User: How does an antibody grip a surface where greasy side chains sit among acids, bases and histidines? The target is a DUF4180 domain-containing protein from Alteromonadaceae.

Target: MSKKAFPAHGNLKLSVEGPLLIIKGSGPANLEMVQEYQRQVIGFREQIMHAPWASLVLLSGTPLMSLEAKLALMQTIKQAKVMHLRATAIVLIDVEFAEIVESFWKDIYQDLGVNYVFFATDAEARLWLQSLLSNETSSRPVREHD

Starting Fv: VH: QVQLQESGPGLVKPSETLSLTCTVSGFSPGIEYFHWVRQAPGKGLEWLGVIDTMGDTGYNTPFTSRLTISVDTSKNQFSLKLSSVTAADTAVYYCAREDNRAFAHWGQGTLVTVSS VL: EIVLTQSPDFQSVTPKEKVTITCRASQSVFKSLHWYQQKPDQSPKLLIKHASELESGIPSRFSGSGSGTDFTLTINSLEAEDAATYYCQQTFSPTPTFGQGTKLEIK

Folding the sequences together gives this model.
Amino acid sequence: MSKKAFPAHGNLKLSVEGPLLIIKGSGPANLEMVQEYQRQVIGFREQIMHAPWASLVLLSGTPLMSLEAKLALMQTIKQAKVMHLRATAIVLIDVEFAEIVESFWKDIYQDLGVNYVFFATDAEARLWLQSLLSNETSSRPVREHD
Amino acid sequence: QVQLQESGPGLVKPSETLSLTCTVSGFSPGIEYFHWVRQAPGKGLEWLGVIDTMGDTGYNTPFTSRLTISVDTSKNQFSLKLSSVTAADTAVYYCAREDNRAFAHWGQGTLVTVSS
Amino acid sequence: EIVLTQSPDFQSVTPKEKVTITCRASQSVFKSLHWYQQKPDQSPKLLIKHASELESGIPSRFSGSGSGTDFTLTINSLEAEDAATYYCQQTFSPTPTFGQGTKLEIK
């Protein structure tokens, strides 16, 4: 057995597009996958956390997780809220057991009080996030540096 | 006039609750972040916690069981309560307003002495 | 917890000299490092934000540099009014931390 009891699965991809953190997740997640997310997000966080930002979560397969993985993810999101996270858009792409998956992810964001919306498409989600972030920028002076 | 001002009792007995209020000249329409920082006499700065205008909080780990930060946007105020204080909690307490993670504006500070 | 270690703790300095103060982080904070000046009986005052960005209203003799774990505050031509304690602060992590401070006094 390796020093990590369960290796992280390769169903996670992160990227940044301006003020958006893009998170693509596939299949079931365990604690090790959430820990891999936490490690990967560090570098991306520096790029976006200085000003209002948002996350776009694209989920496929059966994106449910164990209780300990859920709690770890919720703590990470709670921290992000006081580090300028403004909203999360969620898109379910060909997920199995869609009603259960939607309810599971809704409970996470509802319990944390995140401003969240589910969308049918990536394009709709991006429009909502961009509009929301533009209003935040318009209502506050824009910093000239990042 | 300053953008932030701390107020509250300057003397607190051990085991009681320290309670302070920071009055802000006004909240901006967007989400804002406000911090509590303290400084023991002759010592450095210690971050206590943060609150945003939506009421979300983050606390420094040693204080998670004793510290409560709250906000009342209708009164332009946010508050600190620190329970079960000891002499180690004697300090000047500052509130600060964040600008993109940097603490750009500070209140003048208020000394709180924990003494029998 | 990200620990910030400043050097020196104390320095007695002559006006017009160039002064450097260093801050070392126990792990990378990228550019999320800020510098504050605190004069006796006053609140901290933001000088440099995000490692190298001069705050509005701060004299241009102050500058900051660095990224990752090693940061420097520079005062290019010290004025008597610069006698103060200087603190670095990281805000990369969810728990901001400060360095222990560097006290500058005028000879």

Model: It has to cover the nonpolar groups while giving their polar neighbours partners. Every structure and binding verdict here comes from prediction, not measurement. Numbering is sequential along each chain, and each round is built on and compared with the reference, the best design so far.

User: What does heavy-chain Asn100→Arg do?

Model: In CDR-H3, Asn100 only grazes target His50, Ala51, His84 and Arg143. The swap is predicted to stabilize the complex greatly and enters the reference. Arginine lies against target His50, and light-chain Ser32 gains hydrogen bonds to target Glu46 and His50. The longer side chain may help seat both chains.

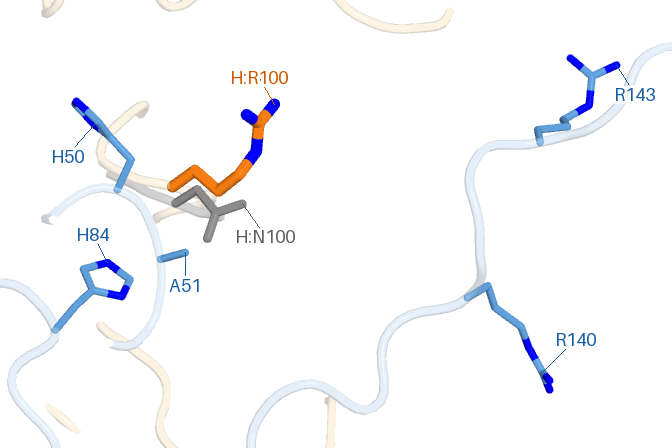
Heavy-chain Asn100→Arg, with the old side chain gray, the new one orange, and target residues including His50 and His84 blue. Only one of the repeated predictions is pictured each time, with dashes for its possible hydrogen bonds; some don't hold up in repeat predictions, and the text doesn't count them.

User: And heavy-chain Met54→Glu with light-chain Phe30→Gln?

Model: Met54 in CDR-H2 has no lasting contact, while Phe30 in CDR-L1 rests on target Gly43 and Glu46. The pair outperforms in silico, and both are kept. Glu54 stays free, Gln30 touches Glu46, and the backbones of light-chain Lys31 and Ser32 bond to that acid. Heavy-chain Arg101 reaches target Met49, though light-chain contacts with target His50 lapse. An amide may suit an acidic neighbour better than a ring, but neither swap is isolated.

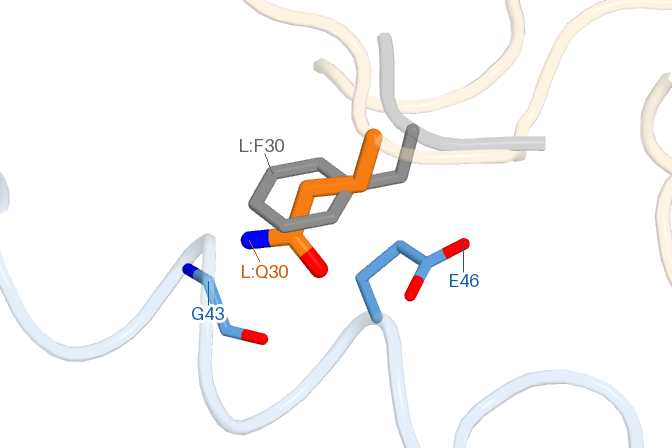
Light-chain Phe30→Gln beside target Gly43 and Glu46.

User: What about heavy-chain Asp99→Tyr and Arg100→Gln?

Model: Asp99 in CDR-H3 has no regular partner, and Arg100 touches target His50 and Pro141. The variant performs about equally in silico, so the reference stands. Tyr99 finds no partner and Gln100 still meets His50, suggesting that this contact needs no positive charge.

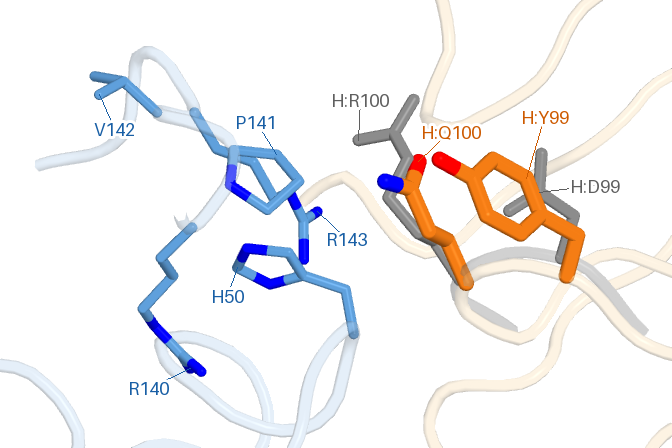
Heavy-chain Asp99→Tyr and Arg100→Gln near target His50 and Pro141.

User: And heavy-chain Asp99→Ser alone?

Model: This removes an acid with no steady hold on the target. Predicted stability is essentially unchanged, and Asp99 stays. Serine is just as unengaged, which probably explains the tolerance here.

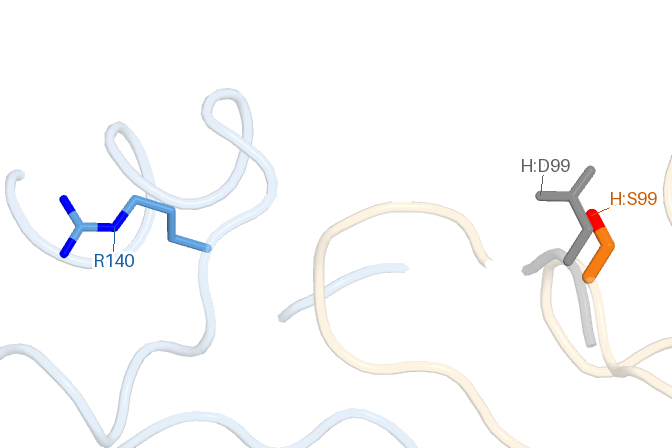
Heavy-chain Asp99→Ser near target Arg140.

User: How does heavy-chain Tyr33→Leu fare?

Model: Tyr33 in CDR-H1 lies against target Val82 and His84, and hydrogen-bonds to target Arg86 and the His84 backbone. The variant is expected to be a much weaker binder. Leucine keeps only Val82, and the antibody shifts, losing backbone bonds to target Lys78 and Glu46. A nonpolar branch apparently cannot replace a ring bearing a hydroxyl.

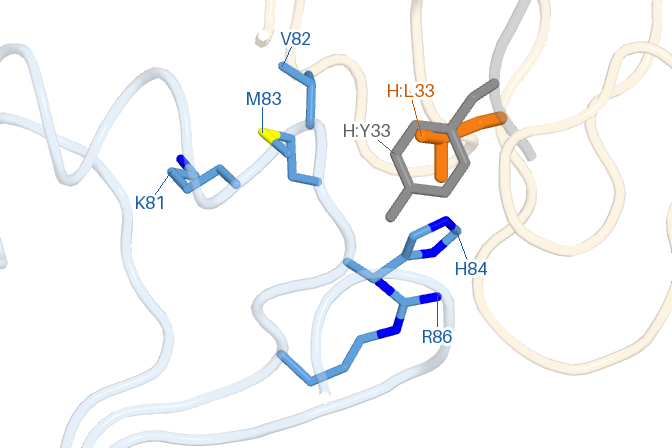
Heavy-chain Tyr33→Leu with target Val82, His84 and Arg86.

User: What of heavy-chain Tyr33→Thr with Glu98→His?

Model: Both original residues hydrogen-bond to target His84, Glu98 doing so from CDR-H3. Together the swaps are predicted to destabilize the complex severely. No reliable arrangement emerges, so new contacts are unknown. Removing both partners of His84 is a plausible cause.

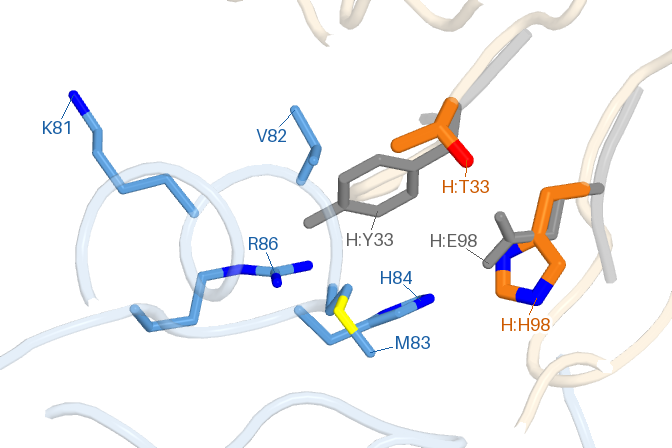
Heavy-chain Tyr33→Thr and Glu98→His, overlaid on the reference pose, near target His84 and Arg86.

User: And heavy-chain Tyr33→Glu with light-chain Gln30→Trp?

Model: Tyr33 spans target Val82, His84 and Arg86, while Gln30 touches target Glu46. This pair underperforms badly in silico, and its placement is uncertain. Glutamate could in principle pair with Arg86 but lacks the ring's flat surface. The bulky tryptophan may also contribute.

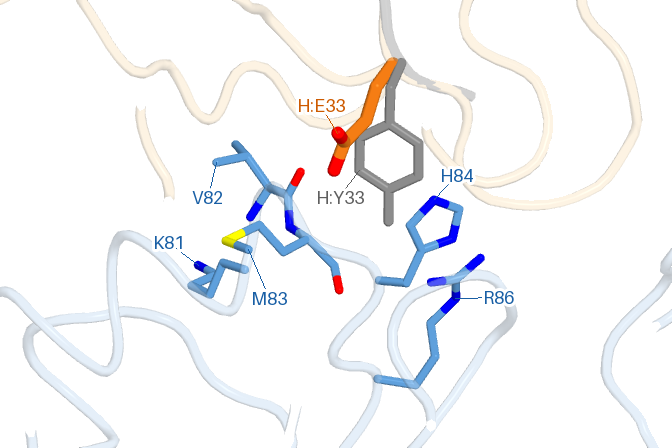
Heavy-chain Tyr33→Glu, overlaid on the reference pose, near target Val82, His84 and Arg86.

User: What happens with heavy-chain Glu98→Asp and light-chain Phe92→Met?

Model: Glu98 bonds to target His84, and Phe92 in CDR-L3 covers target Ile42, Gly43 and Glu46. Expected binding is about the same, leaving the reference in place. Aspartate keeps the bond, methionine covers Ile42 and Glu46, and heavy-chain Arg101 adds contact with His84. Each swap seems to preserve the relevant chemistry.

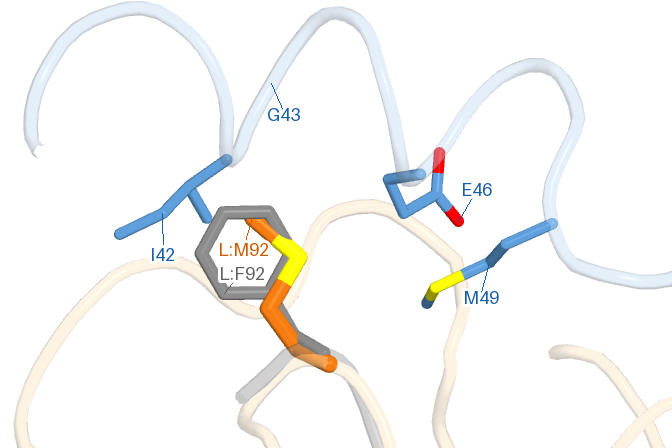
Light-chain Phe92→Met with target Ile42, Gly43 and Glu46.

User: And heavy-chain Arg101→Thr with light-chain Phe92→Asn?

Model: Arg101 in CDR-H3 stretches across target Met49, His50 and Met83, while Phe92 covers the patch around target Ile42. A far weaker binder is expected. The antibody moves, with Thr101 retaining only His50 and Asn92 only target Glu46. Heavy-chain Pro29 picks up target Pro141, but the bond to target Lys78 goes. Short polar side chains probably leave too much greasy surface uncovered, though their shares cannot be separated.

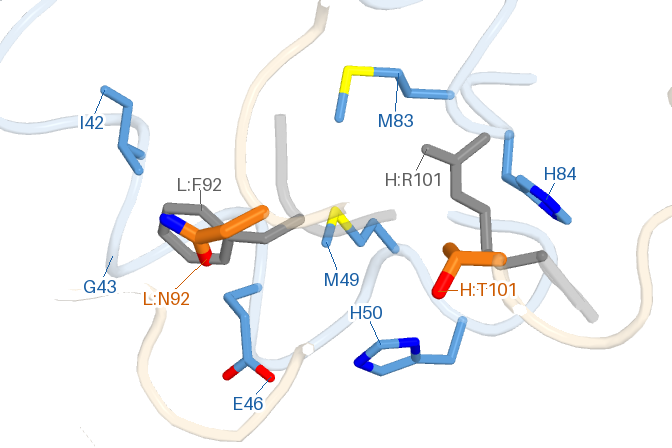
Heavy-chain Arg101→Thr and light-chain Phe92→Asn with target Ile42, Glu46, Met49, His50 and Met83.

User: What does heavy-chain Ile31→Val do?

Model: Ile31 in CDR-H1 leans on target Arg86. The round is roughly a tie in silico, so the reference holds. Valine keeps that contact, heavy-chain Glu54 forms a salt bridge with Arg86, and the light-chain backbone bonds to target Glu46 disappear. These changes may offset each other or matter little.

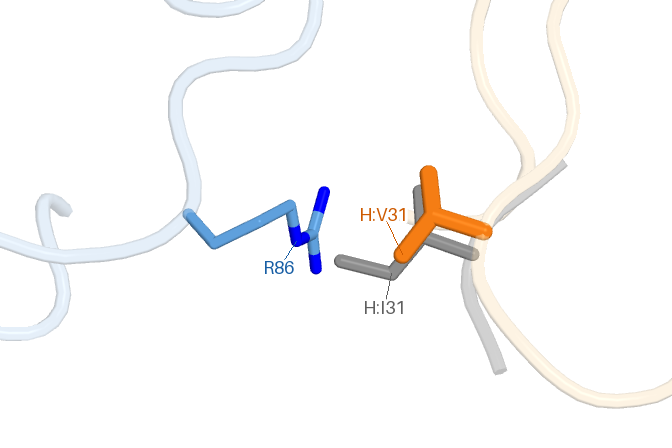
Heavy-chain Ile31→Val beside target Arg86.

User: How about heavy-chain Tyr33→Trp with light-chain Ser93→Glu?

Model: Tyr33 bonds to target His84 and Arg86, whereas Ser93 in CDR-L3 merely brushes target Met83. The swaps are predicted to destabilize the complex greatly, and no trustworthy geometry results. Tryptophan is larger and lacks the hydroxyl, so aromaticity may not suffice, but the added charge could also be responsible.

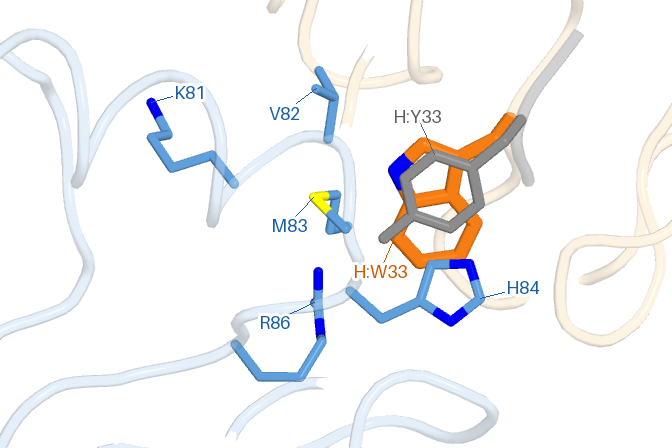
Heavy-chain Tyr33→Trp with target Val82, His84 and Arg86.

User: And heavy-chain Arg100→Thr with Arg101→Tyr?

Model: Between them, these arginines touch target Met49, His50, Met83 and Pro141. The variant underperforms by a wide margin in silico. Thr100 keeps His50, while Tyr101 meets Met49, Met83 and target His84 and bonds to the Met83 backbone. However, the antibody shifts: the light chain picks up target Arg45, and its Lys31 and Ser32 lose their bonds to target Glu46. A good local fit may come at the other chain's expense.

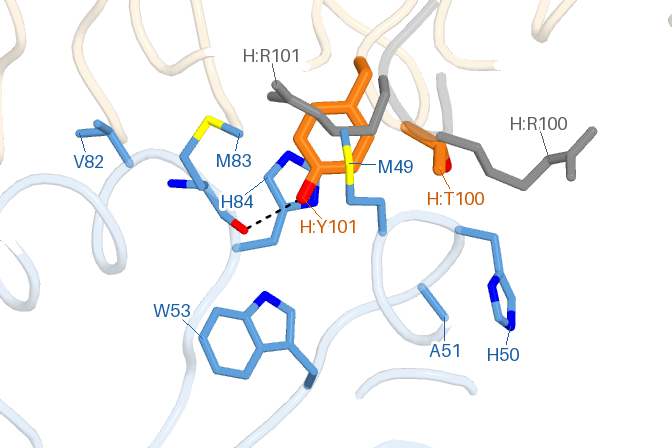
Heavy-chain Arg100→Thr and Arg101→Tyr with target Met49, His50, Met83 and His84.

User: What about light-chain Ser32→Ile and Pro94→Val?

Model: Ser32 in CDR-L1 bonds to target Glu46 through side chain and backbone, and Pro94 in CDR-L3 rests on target Gln79 and Met83. This is expected to be a much weaker binder. Isoleucine touches Glu46 without bonding, valine keeps proline's partners, and the pose changes. The missing hydroxyl, a looser loop without proline, or both could explain it.

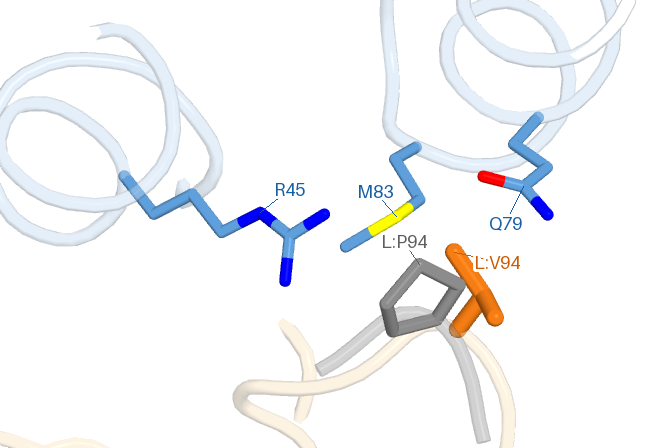
Light-chain Pro94→Val with target Arg45, Gln79 and Met83.

User: And heavy-chain Tyr33→Leu combined with Gly58→Thr?

Model: Tyr33 covers target Val82 and His84, while Gly58 in CDR-H2 scarcely reaches Val82. The combination underperforms heavily in silico, with no dependable pose. Leucine alone already carries a large penalty, and threonine evidently fails to rescue it.

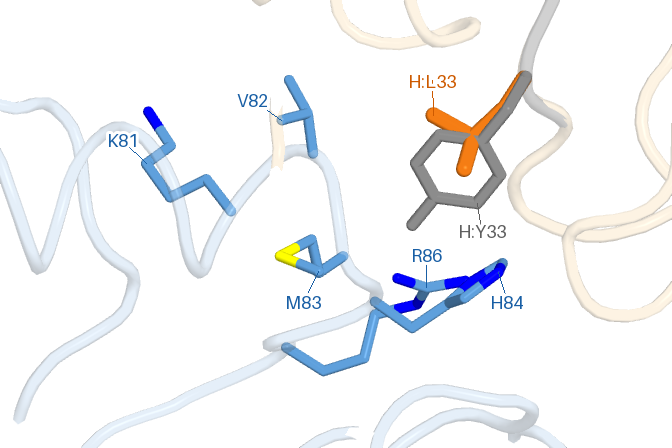
Heavy-chain Tyr33→Leu near target Val82, His84 and Arg86.

User: What of heavy-chain Ile31→Val with Asp52→Asn?

Model: Ile31 touches target Arg86, and Asp52 in CDR-H2 skims target Lys81 and Val82. The pair is predicted to stabilize the complex and becomes the reference. Val31 keeps Arg86 and Asn52 hydrogen-bonds to the Lys81 backbone, although the light-chain backbone bonds to target Glu46 lapse. Since valine alone is neutral, Asn52 probably supplies the gain: its amide can donate a hydrogen bond, which a carboxylate cannot.

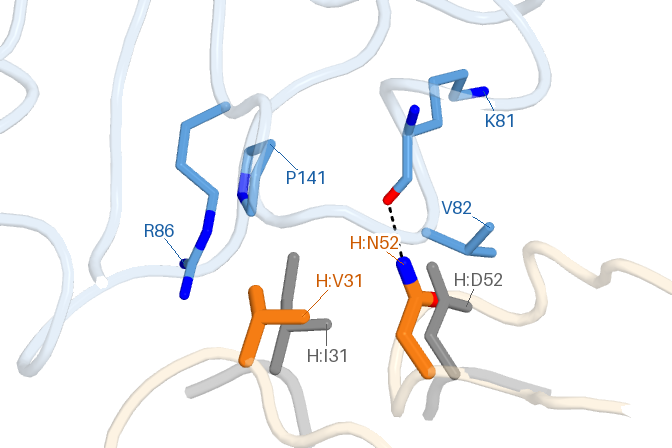
Heavy-chain Ile31→Val and Asp52→Asn with target Lys81, Val82 and Arg86.

User: How do heavy-chain Tyr33→Gln and Glu54→Tyr fare?

Model: Tyr33 still engages target Val82, His84 and Arg86, while Glu54 has no steady partner. A large destabilization is predicted, and the binding geometry is unresolved. Glutamine can hydrogen-bond but probably cannot stand in for the ring. The part played by Tyr54 is unknown.

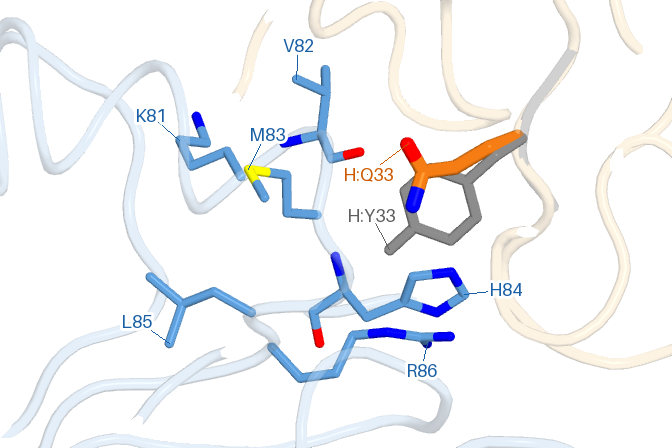
Heavy-chain Tyr33→Gln, overlaid on the reference pose, near target Val82, His84 and Arg86.

User: And heavy-chain Arg101→Met with light-chain Gln30→Asp?

Model: Arg101 covers target Met49, His50 and Met83, and Gln30 touches target Glu46. The variant is expected to be a weaker binder. Met101 meets target His50 and His84 but neither methionine, and heavy-chain Asn52 loses its bond. Asp30 stays against Glu46, so charge repulsion and lost packing are both possible causes.

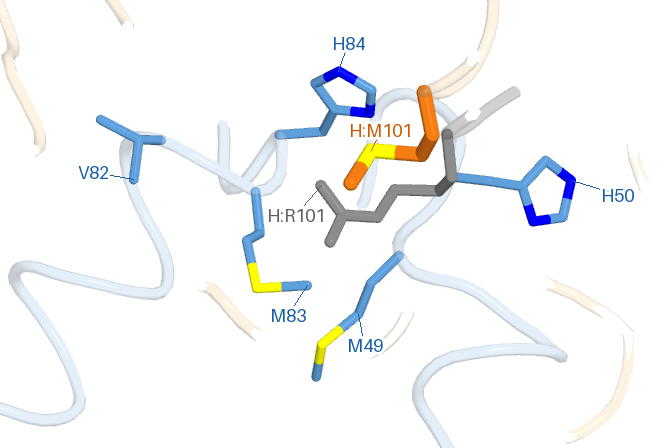
Heavy-chain Arg101→Met with target Met49, His50, Met83 and His84.

User: Which design ranks highest overall?

Model: The one carrying heavy-chain Ile31→Val, Asp52→Asn, Met54→Glu and Asn100→Arg with light-chain Phe30→Gln. It far outperforms the start in silico, and its interface is modelled with confidence.

Sequence: VH: QVQLQESGPGLVKPSETLSLTCTVSGFSPGVEYFHWVRQAPGKGLEWLGVINTEGDTGYNTPFTSRLTISVDTSKNQFSLKLSSVTAADTAVYYCAREDRRAFAHWGQGTLVTVSS VL: EIVLTQSPDFQSVTPKEKVTITCRASQSVQKSLHWYQQKPDQSPKLLIKHASELESGIPSRFSGSGSGTDFTLTINSLEAEDAATYYCQQTFSPTPTFGQGTKLEIK

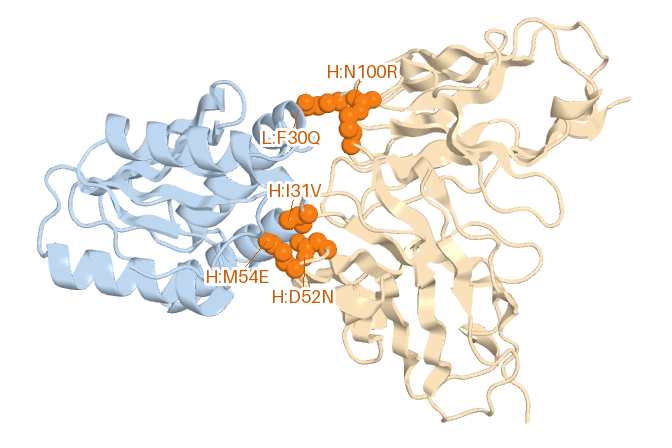
The whole final complex, with the target pale blue, the binder pale orange, and side chains that differ from the start as orange spheres.

User: So what does this target want from a binder?

Model: The predictions favor heavy-chain Tyr33, which combines packing against target Val82 and His84 with a hydrogen bond to target Arg86. They also favor long heavy-chain side chains around target His50: arginine or glutamine at 100, and arginine at 101, which also reaches target Met49 and Met83. An acid at heavy-chain 98 suits His84, and an amide at heavy-chain 52 suits the backbone of target Lys81. Heavy-chain 99 is permissive, and 31 accepts isoleucine or valine.

On the light chain, where all the evidence comes from paired swaps, they favor neutral polar Gln30 and Ser32 beside target Glu46, phenylalanine or methionine at 92 over target Ile42, and Pro94 against target Met83.

They argue against replacing heavy-chain Tyr33 and, more tentatively, against short polar side chains over the greasy patches, an acid beside target Glu46, or new contacts that come with a shift of the whole antibody.